# Side-chain changes in a minibinder against ribosomal protein uL23

The target was uL23, a protein of the large ribosomal subunit of Clostridium botulinum. The binding site brought together residues near its N-terminus, the end of a central helix and its C-terminal tail.

Target sequence: MKLTNYDIIRRPLITEKTMASMADKKYTFVVDIHANKSQIKNAIETIFDVKVEDVKTARIMGKTKRVGVHIGKRPDYKKAIVKLTEDSKTIEFFEGL

Starting minibinder sequence: HLSEEERERVWEELREVILELMEALEEAMEDHAQFLAMVYRRARRKGDFKGLRELLEYKEGSADARVRRLARRARRLAERLERNQ

Predicted starting complex, target first:
């Protein structure tokens, strides 16, 4: 069964650190935990019409927290740091419509 | 064919539907609201409808009825704009 691009790429991961890295043409996404680097590269290039130089991934463990009598754990997720080639178009995250 | 005035009205209608869809996605706890904004802007500012069309088609398969309905409406508007650019 083939995953679509939006099955793979779920949302941008936006923090002060990841926003700063956009100056180096690095963009960080939350991706499907089972996605490999090749799937992530292809999905990003297709969605945004950009050229990807490198993909680095890391699995992030969800933290356990207590809410009243319940114990919940945020799910684990995979982050992908996508580096674009120097001559690629940029990706913009923050402007309104 | 759309006149320039008609194109602007369709763009504004699409903008409103996209905002409602982003709200519906958050309410349904679905992903991709930020990507929707990003691909909308690429269509509006660069004439690049590929990402917007693909994401709207994807969301027409949502389990949430409001998301499906809004995505279909947005896709139809986007097709009118793409066809008449």
């Amino acid at each position: 069964m083939k995953l679509t691009n939006y099955d793979i790429i779920r949302r941008p991961l936006i923090t002060e650190k990841t926003m700063a890295s956009m100056a180096d043409k690095k963009y960080t996404f939350v991706v499907d935990i089972h996605a490999n680097k090749s799937q992530i590269k292809n999905a990003i290039e297709t969605i945004f019409d950009v050229k990807v130089e490198d993909v680095k991934t890391a699995r992030i463990m969800g933290k356990t927290k207590r809410v009243g009598v319940h114990i919940g754990k945020r799910p684990d997720y995979k982050k992908a740091i996508v580096k674009l080639t120097e001559d690629s178009k940029t990706i913009e995250f923050f402007e309104g419509l | 064919h759309l006149s320039e005035e008609e194109r602007e009205r369709v763009w504004e209608e699409l903008r409103e539907v996209i905002l409602e869809l982003m709200e519906a996605l958050e309410e349904a706890m679905e992903d991709h609201a930020q990507f929707l904004a990003m691909v909308y802007r690429r269509a509006r500012r660069k004439g690049d409808f590929k990402g917007l069309r693909e994401l709207l088609e994807y969301k027409e398969g949502s389990a949430d009825a409001r998301v499906r309905r809004l995505a279909r409406r947005a896709r139809r508007l986007a097709e009118r704009l793409e066809r008449n650019q």

On the target, the site comprised mainly Y6, D7 and I9 to P12, the stretch from T46 to D49, and the tail from K89 to L97. All structures and binding outcomes described here were computed, with no experimental measurements behind them. Each variant was made from the best design so far and compared with it.

## 1. R15V

The predicted verdict on R15V in the binder was that binding held about steady. Arginine at this helix 1 position lay against target L97, and valine did the same, suggesting that the contact did not require a positive charge. The starting design was retained.

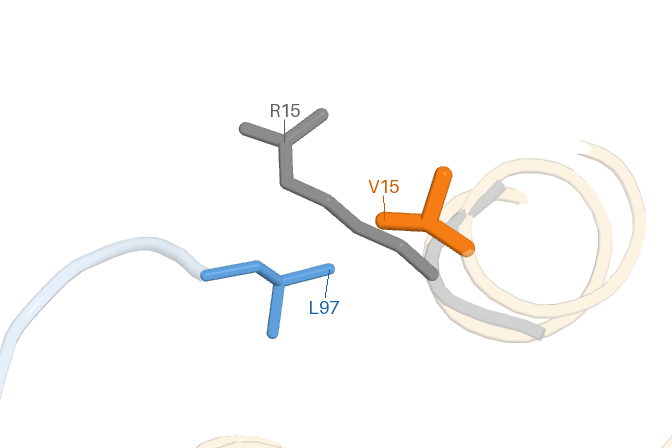
Binder change R15V beside target L97, with the old side chain in gray, the new one in orange and the target in blue. Only one of the repeated predictions is pictured each time, with dashes for its possible hydrogen bonds; a bond that most other predictions lack is treated as absent in the text.

## 2. L55W

L55W merited a look because it was predicted to impair binding. Both leucine and tryptophan in binder helix 3 rested on target Y6. Although some contacts formed elsewhere, binder H32 lost its packing on target Y6 and its hydrogen bond to the target I9 backbone, and binder Q34 left target P12. The bulky indole may have disturbed the neighboring fit, and it was not kept.

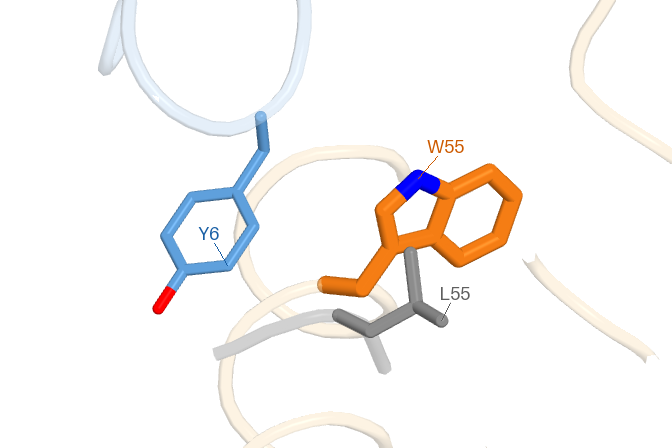
Binder change L55W beside target Y6.

## 3. I18K

In this binder, I18K reduced predicted binding. Isoleucine in helix 1 had packed against target L97, whereas lysine found no lasting partner on the target. Binder R15, L19 and Y40 also lost contact with that terminal leucine. A charged group probably disrupted the largely nonpolar cradle holding the end of the tail, and I18 was retained.

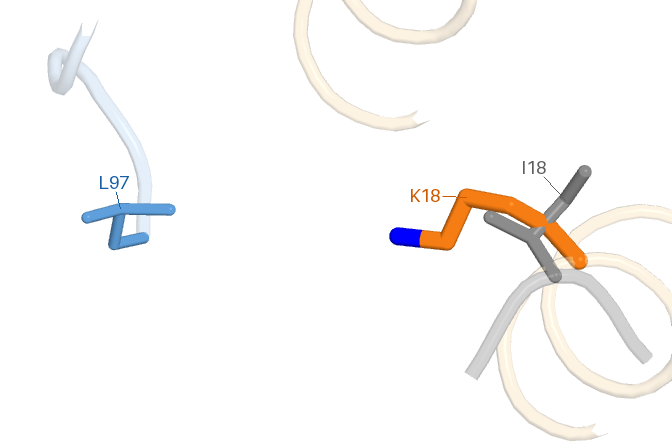
Binder change I18K beside target L97.

## 4. R45N

Following R45N, the binder was expected to hold the target about as tightly as the best design so far. Arginine in helix 2 had formed a salt bridge with target E95, while the shorter, neutral asparagine made no persistent contact. The bridge appeared dispensable, perhaps because binder R41 also paired with that glutamate. The change was not carried forward.

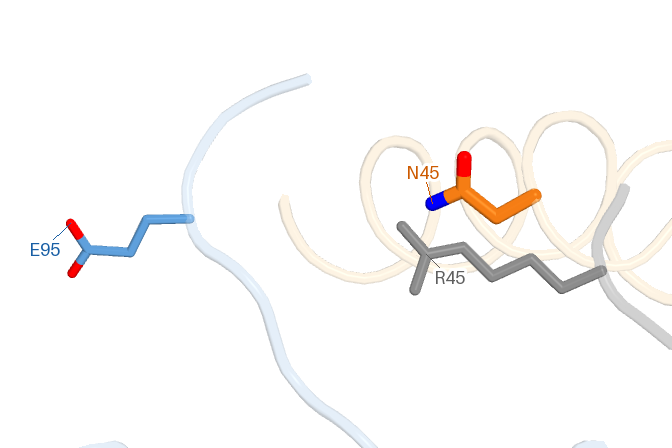
Binder change R45N beside target E95.

## 5. L19R

L19R was roughly neutral for modelled binding. Leucine in binder helix 1 had packed against target L97, which arginine only grazed. Binder M22 gained contact with target L97 and may have compensated, making a charge easier to accommodate here than at position 18. The starting design remained the best so far.

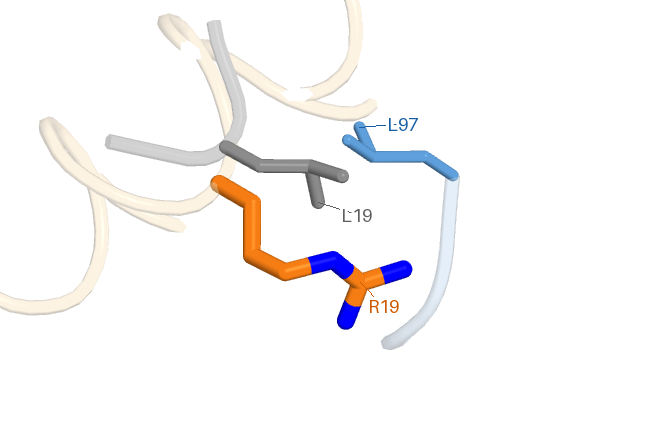
Binder change L19R beside target L97.

## 6. M38V

For M38V in the binder, the computed verdict was improved binding. Methionine in helix 2 had contacted target F48, and valine packed against both F48 and F93 of the target. A compact, branched side chain may have fitted these aromatic rings better, with less flexibility to lose on binding. This variant became the best design so far.

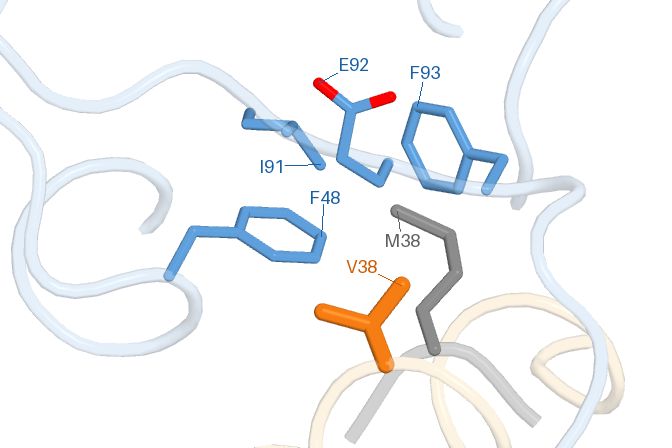
Binder change M38V with target F48, I91, E92 and F93.

## 7. R42A and L55H

The combination of R42A and L55H was of interest because it impaired predicted binding. In binder helix 2, R42 had packed against target F48 and hydrogen-bonded to its backbone, and alanine did neither. In binder helix 3, histidine preserved leucine's contact with target Y6, though with a more polar surface. Either change could have caused the decline, and neither was kept.

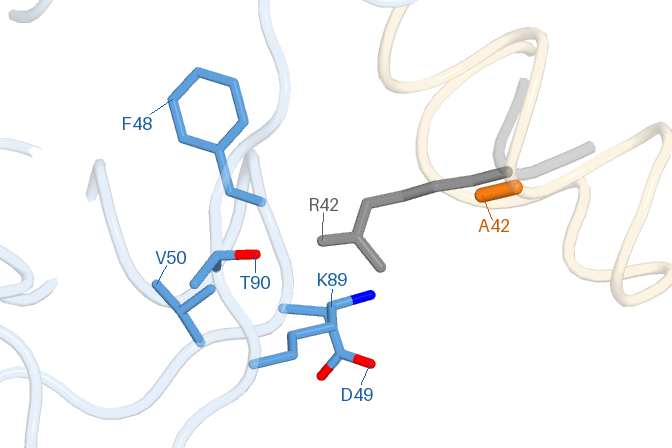
Binder change R42A with target F48, D49, V50, K89 and T90.

## 8. V38F and Y58R

In this binder, V38F with Y58R sharply reduced predicted binding. Phenylalanine at position 38 contacted target F48 but lost valine's contact with target F93. In binder helix 3, arginine replaced the tyrosine's hydrogen bond to target D7 with a salt bridge, stayed against target Y6 and lost target T4.

Crowding at position 38 and loss of the ring at position 58 were both plausible causes, but their effects could not be separated. The design carrying M38V alone was retained.

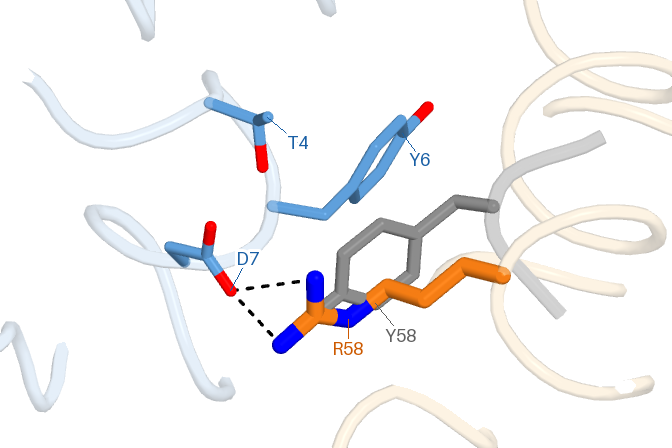
Binder change Y58R with target T4, Y6 and D7.

## 9. F35N

Following F35N, the binder was predicted to bind far less tightly. From helix 2, phenylalanine had reached across target Y6, I9 to P12, F29, F48 and F93. Asparagine touched only F48 among these, and binder R41 also came away from target L97. A small polar amide was probably a poor match for this largely hydrophobic center of the site. The change was discarded.

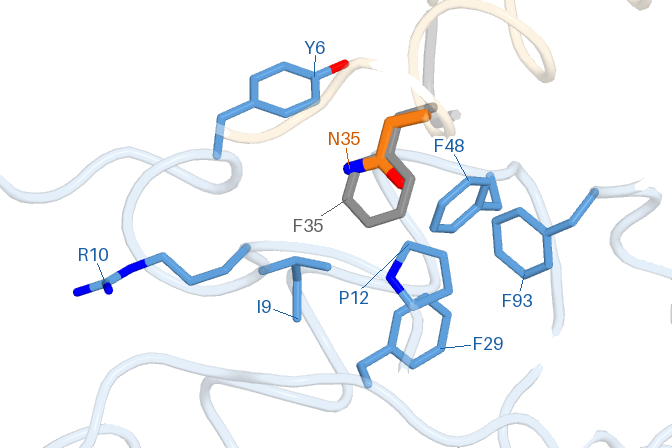
Binder change F35N with target Y6, I9, R10, P12, F29, F48 and F93.

## 10. H32D and Q34E

Together, H32D and Q34E were strongly unfavorable for predicted binding. Binder loop residue H32 had hydrogen-bonded to the backbone of target Y6 and I9 and packed against target Y6 and R10. Binder Q34, in helix 2, had rested on target P12.

The variant could not be placed reliably on the target, so its contacts were unknown. Carboxylates may have been ill suited to these backbone and packing interactions, despite the nearby target arginines. Neither change could be singled out, and both were dropped.

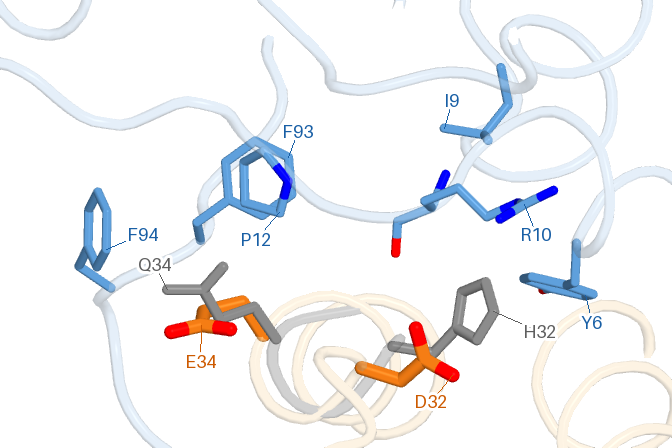
Binder changes H32D and Q34E, with the variant laid onto the earlier design's pose, beside target Y6, I9, R10, P12, F93 and F94.

## 11. H32M and Y58F

The computed verdict on H32M with Y58F was much worse binding. Methionine in the binder loop still lay against target Y6 and R10 but lacked histidine's hydrogen bonds to the target backbone. Phenylalanine at position 58 kept target Y6 but lost target T4 and D7, including the hydrogen bond to the aspartate. Binder D31 also shifted its packing from target R10 to R11.

Both changes removed hydrogen-bonding groups, suggesting that packing alone was insufficient at one or both positions. The pair was not kept.

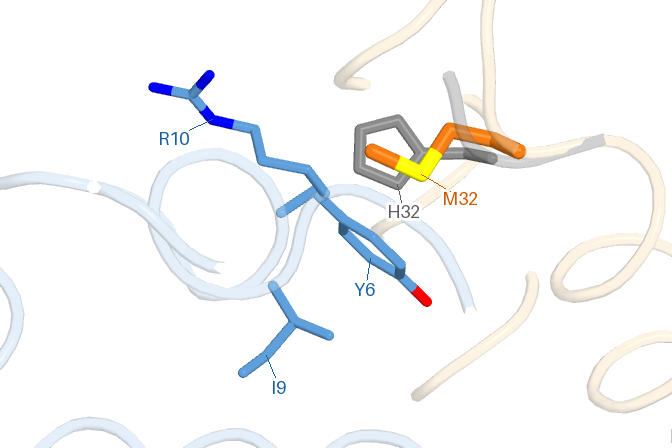
Binder change H32M with target Y6, I9 and R10.

## 12. G51P

G51P deserved attention because it improved modelled binding. Glycine in binder helix 3 had only brushed target Y6, whereas the proline backbone formed a hydrogen bond to it. Binder R42 exchanged a hydrogen bond to the target F48 backbone for one to the T46 backbone, and binder D48 no longer sat close to the like-charged target D49.

Proline restricts backbone motion and may have steadied this part of the helix in a suitable geometry. The design carrying M38V and G51P became the best so far.

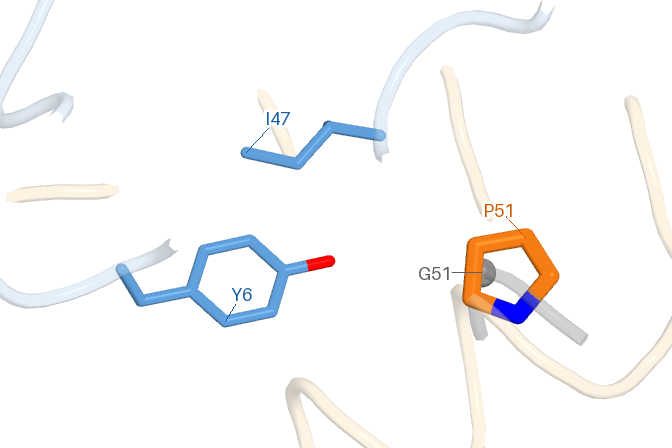
Binder change G51P with target Y6 and I47.

## 13. R41Y

In this binder, R41Y greatly reduced predicted binding. Arginine in helix 2 had held the target's tail through a salt bridge with E95 and hydrogen bonds to the backbone of E92 and G96. Tyrosine instead lay against target F94 and L97. Farther away, binder D31 lost its salt bridge with target R11, and binder F35 lost target R10 and R11. The new packing apparently could not replace the arginine's polar network, and R41 was retained.

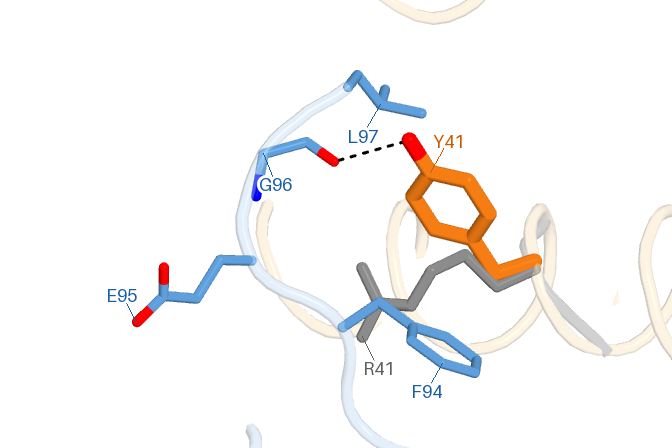
Binder change R41Y, with the old binder laid onto the new pose, beside target F94, E95, G96 and L97.

## 14. A37L

Following A37L, the binder was expected to bind less tightly. Alanine in helix 2 had made only glancing contact with target G96 and L97. Leucine packed directly against target L97, but binder I18 lost that contact, and a hydrogen bond from binder R41 moved from the target G96 backbone to that of E95. The added bulk may have nudged the tail out of its cradle. The change was not kept.

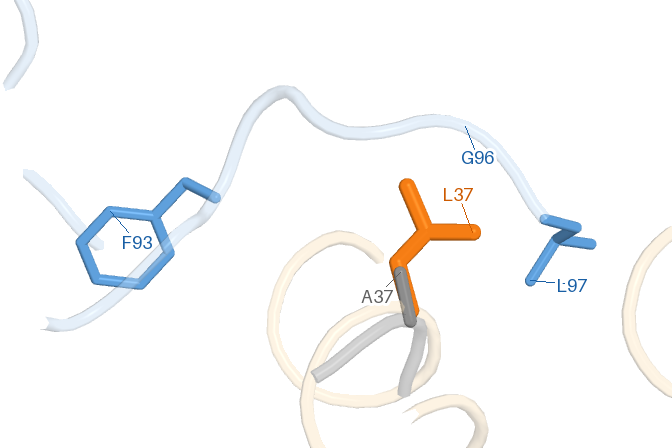
Binder change A37L with target F93, G96 and L97.

## 15. D31Y

D31Y was unfavorable for computed binding. Aspartate in the binder loop had formed salt bridges with R10 and R11 on a target strand. Tyrosine lay against both arginines but offered them no negative charge. The lost charge pairing probably outweighed the added packing, and D31 was retained.

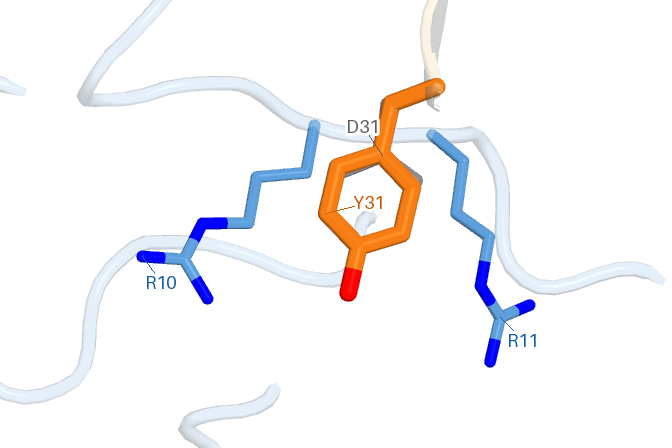
Binder change D31Y with target R10 and R11.

## 16. R42F

For R42F in the binder, the predicted verdict was much weaker binding. Arginine had hydrogen-bonded to the backbone of target T46 and I47 and lain against target F48 and D49. Phenylalanine kept only the F48 contact. The salt bridge from binder R41 to target E95 and the hydrogen bond from binder P51 to target Y6 also disappeared.

Arginine suits the exposed carbonyls at the end of a helix, which a phenyl ring cannot satisfy. The ring may also have disturbed the wider fit, since the earlier variant containing R42A suffered less, albeit in a different background. R42F was discarded.

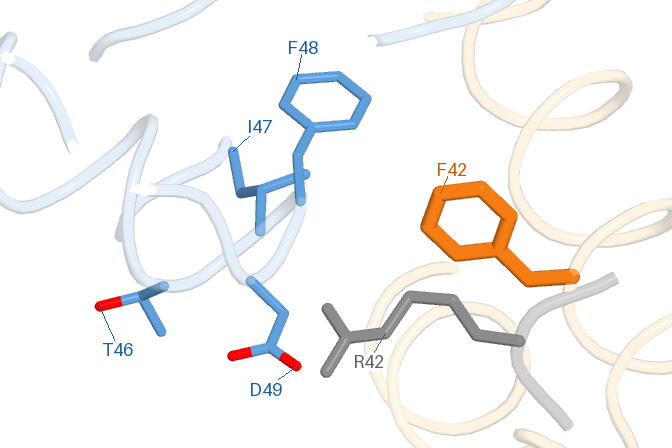
Binder change R42F with target T46, I47, F48 and D49.

## 17. D31E and R41N

D31E with R41N was worth examining because it severely impaired predicted binding. Glutamate in the binder loop kept the negative charge and still touched target R10, yet the salt bridges to target R10 and R11 were gone. Asparagine at position 41 kept a hydrogen bond to the target G96 backbone but lost target E92 and E95. Side-chain reach may have mattered along with charge, although the share of each change was unresolved. Neither was carried forward.

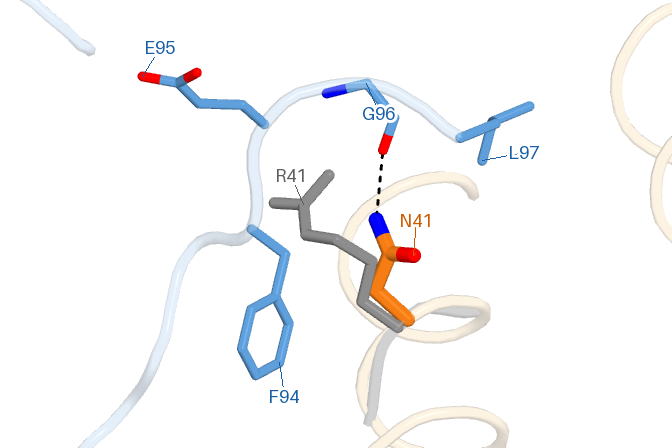
Binder change R41N, with the old binder laid onto the new pose, beside target F94, E95, G96 and L97.

## 18. R15L

In this binder, R15L reduced modelled binding. Leucine in helix 1 contacted target L97 as arginine had, while binder I18 lost that contact and binder R41 gained packing against target G96. Valine had been tolerated here in the starting design, so loss of charge alone was an unlikely explanation. Leucine may have competed with binder I18 for the tail, but the contacts did not settle this. R15 was retained.

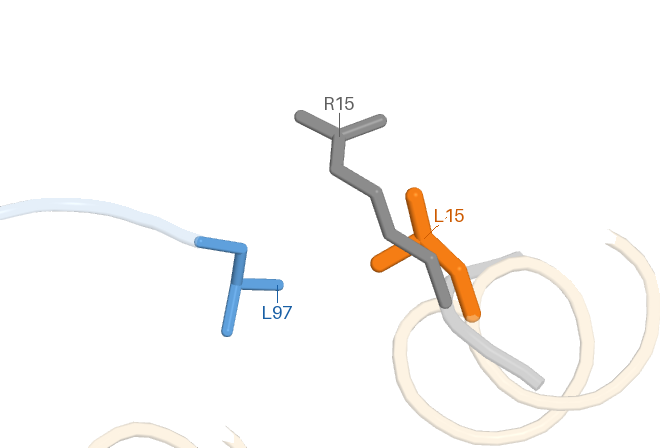
Binder change R15L beside target L97.

## 19. F35I and A37G

Following F35I and A37G, the binder was predicted to bind more tightly. Both changes lay in helix 2. Isoleucine covered less of the target than phenylalanine had, but kept target Y6, I9 and F48. Glycine only skimmed target L97, where alanine had lightly touched both G96 and L97.

The reduced contacts did not themselves explain the gain. Smaller residues may have let the helix settle more comfortably, but neither change was tested alone. Both were carried forward.

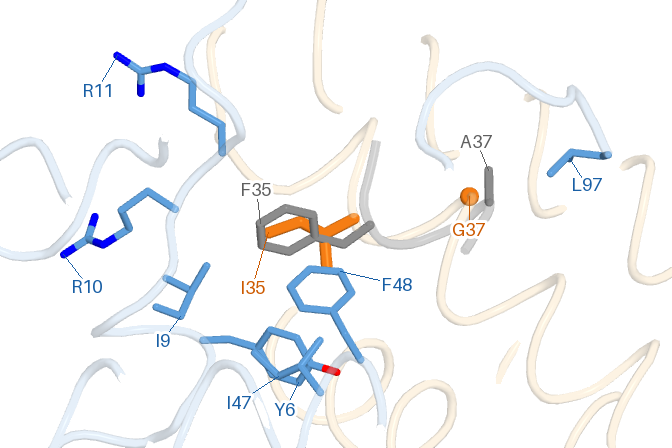
Binder changes F35I and A37G with target Y6, I9, R10, R11, I47, F48 and L97.

## Final design and preferences of the target

The best design overall was variant 19, which carried F35I, A37G, M38V and G51P. It ranked far above the starting design in predicted binding, and its interface was modelled with confidence.

Final minibinder sequence: HLSEEERERVWEELREVILELMEALEEAMEDHAQILGVVYRRARRKGDFKPLRELLEYKEGSADARVRRLARRARRLAERLERNQ

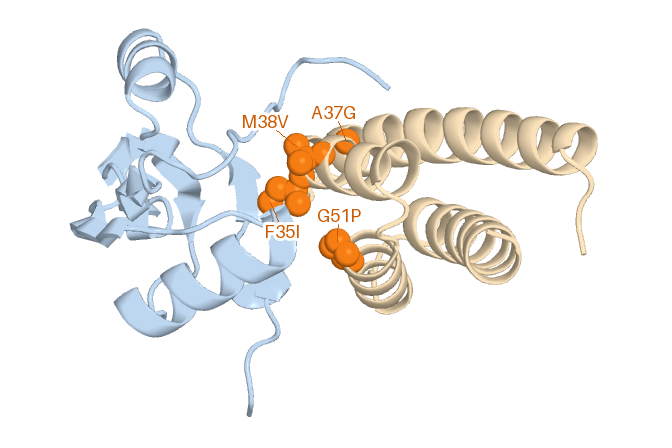
The whole final complex, with the target in pale blue, the binder in pale orange and the side chains that differ from the start as orange spheres.

At the center of the site, the predictions favored compact hydrophobic side chains: binder I35 against target Y6, I9 and F48, and binder V38 against target F48, I91 and F93. Phenylalanine also served at position 35, and isoleucine's advantage was seen only together with G37. Near target Y6, the predictions favored proline at binder position 51 and leucine at 55. Around target L97, they favored a hydrophobic residue at binder position 18 and a small one at 37.

Around this core, the preferred designs kept specific polar partners. Binder D31 paired with target R10 and R11, binder R41 held target E95 and the tail backbone, and binder R42 met the backbone at the end of the target helix. Binder H32 and Y58 hydrogen-bonded to the target's N-terminal segment, although they were changed only in paired variants. Binder positions 19 and 45 tolerated the replacements tried, while position 15 gave mixed results.

The predictions argued against a small polar residue at binder position 35, a positive charge at 18, added bulk at 37 or 55, and aromatic rings in place of the charged residues at 31, 41 or 42. Overall, they favored a closely fitting nonpolar core with its surrounding hydrogen bonds and salt bridges intact.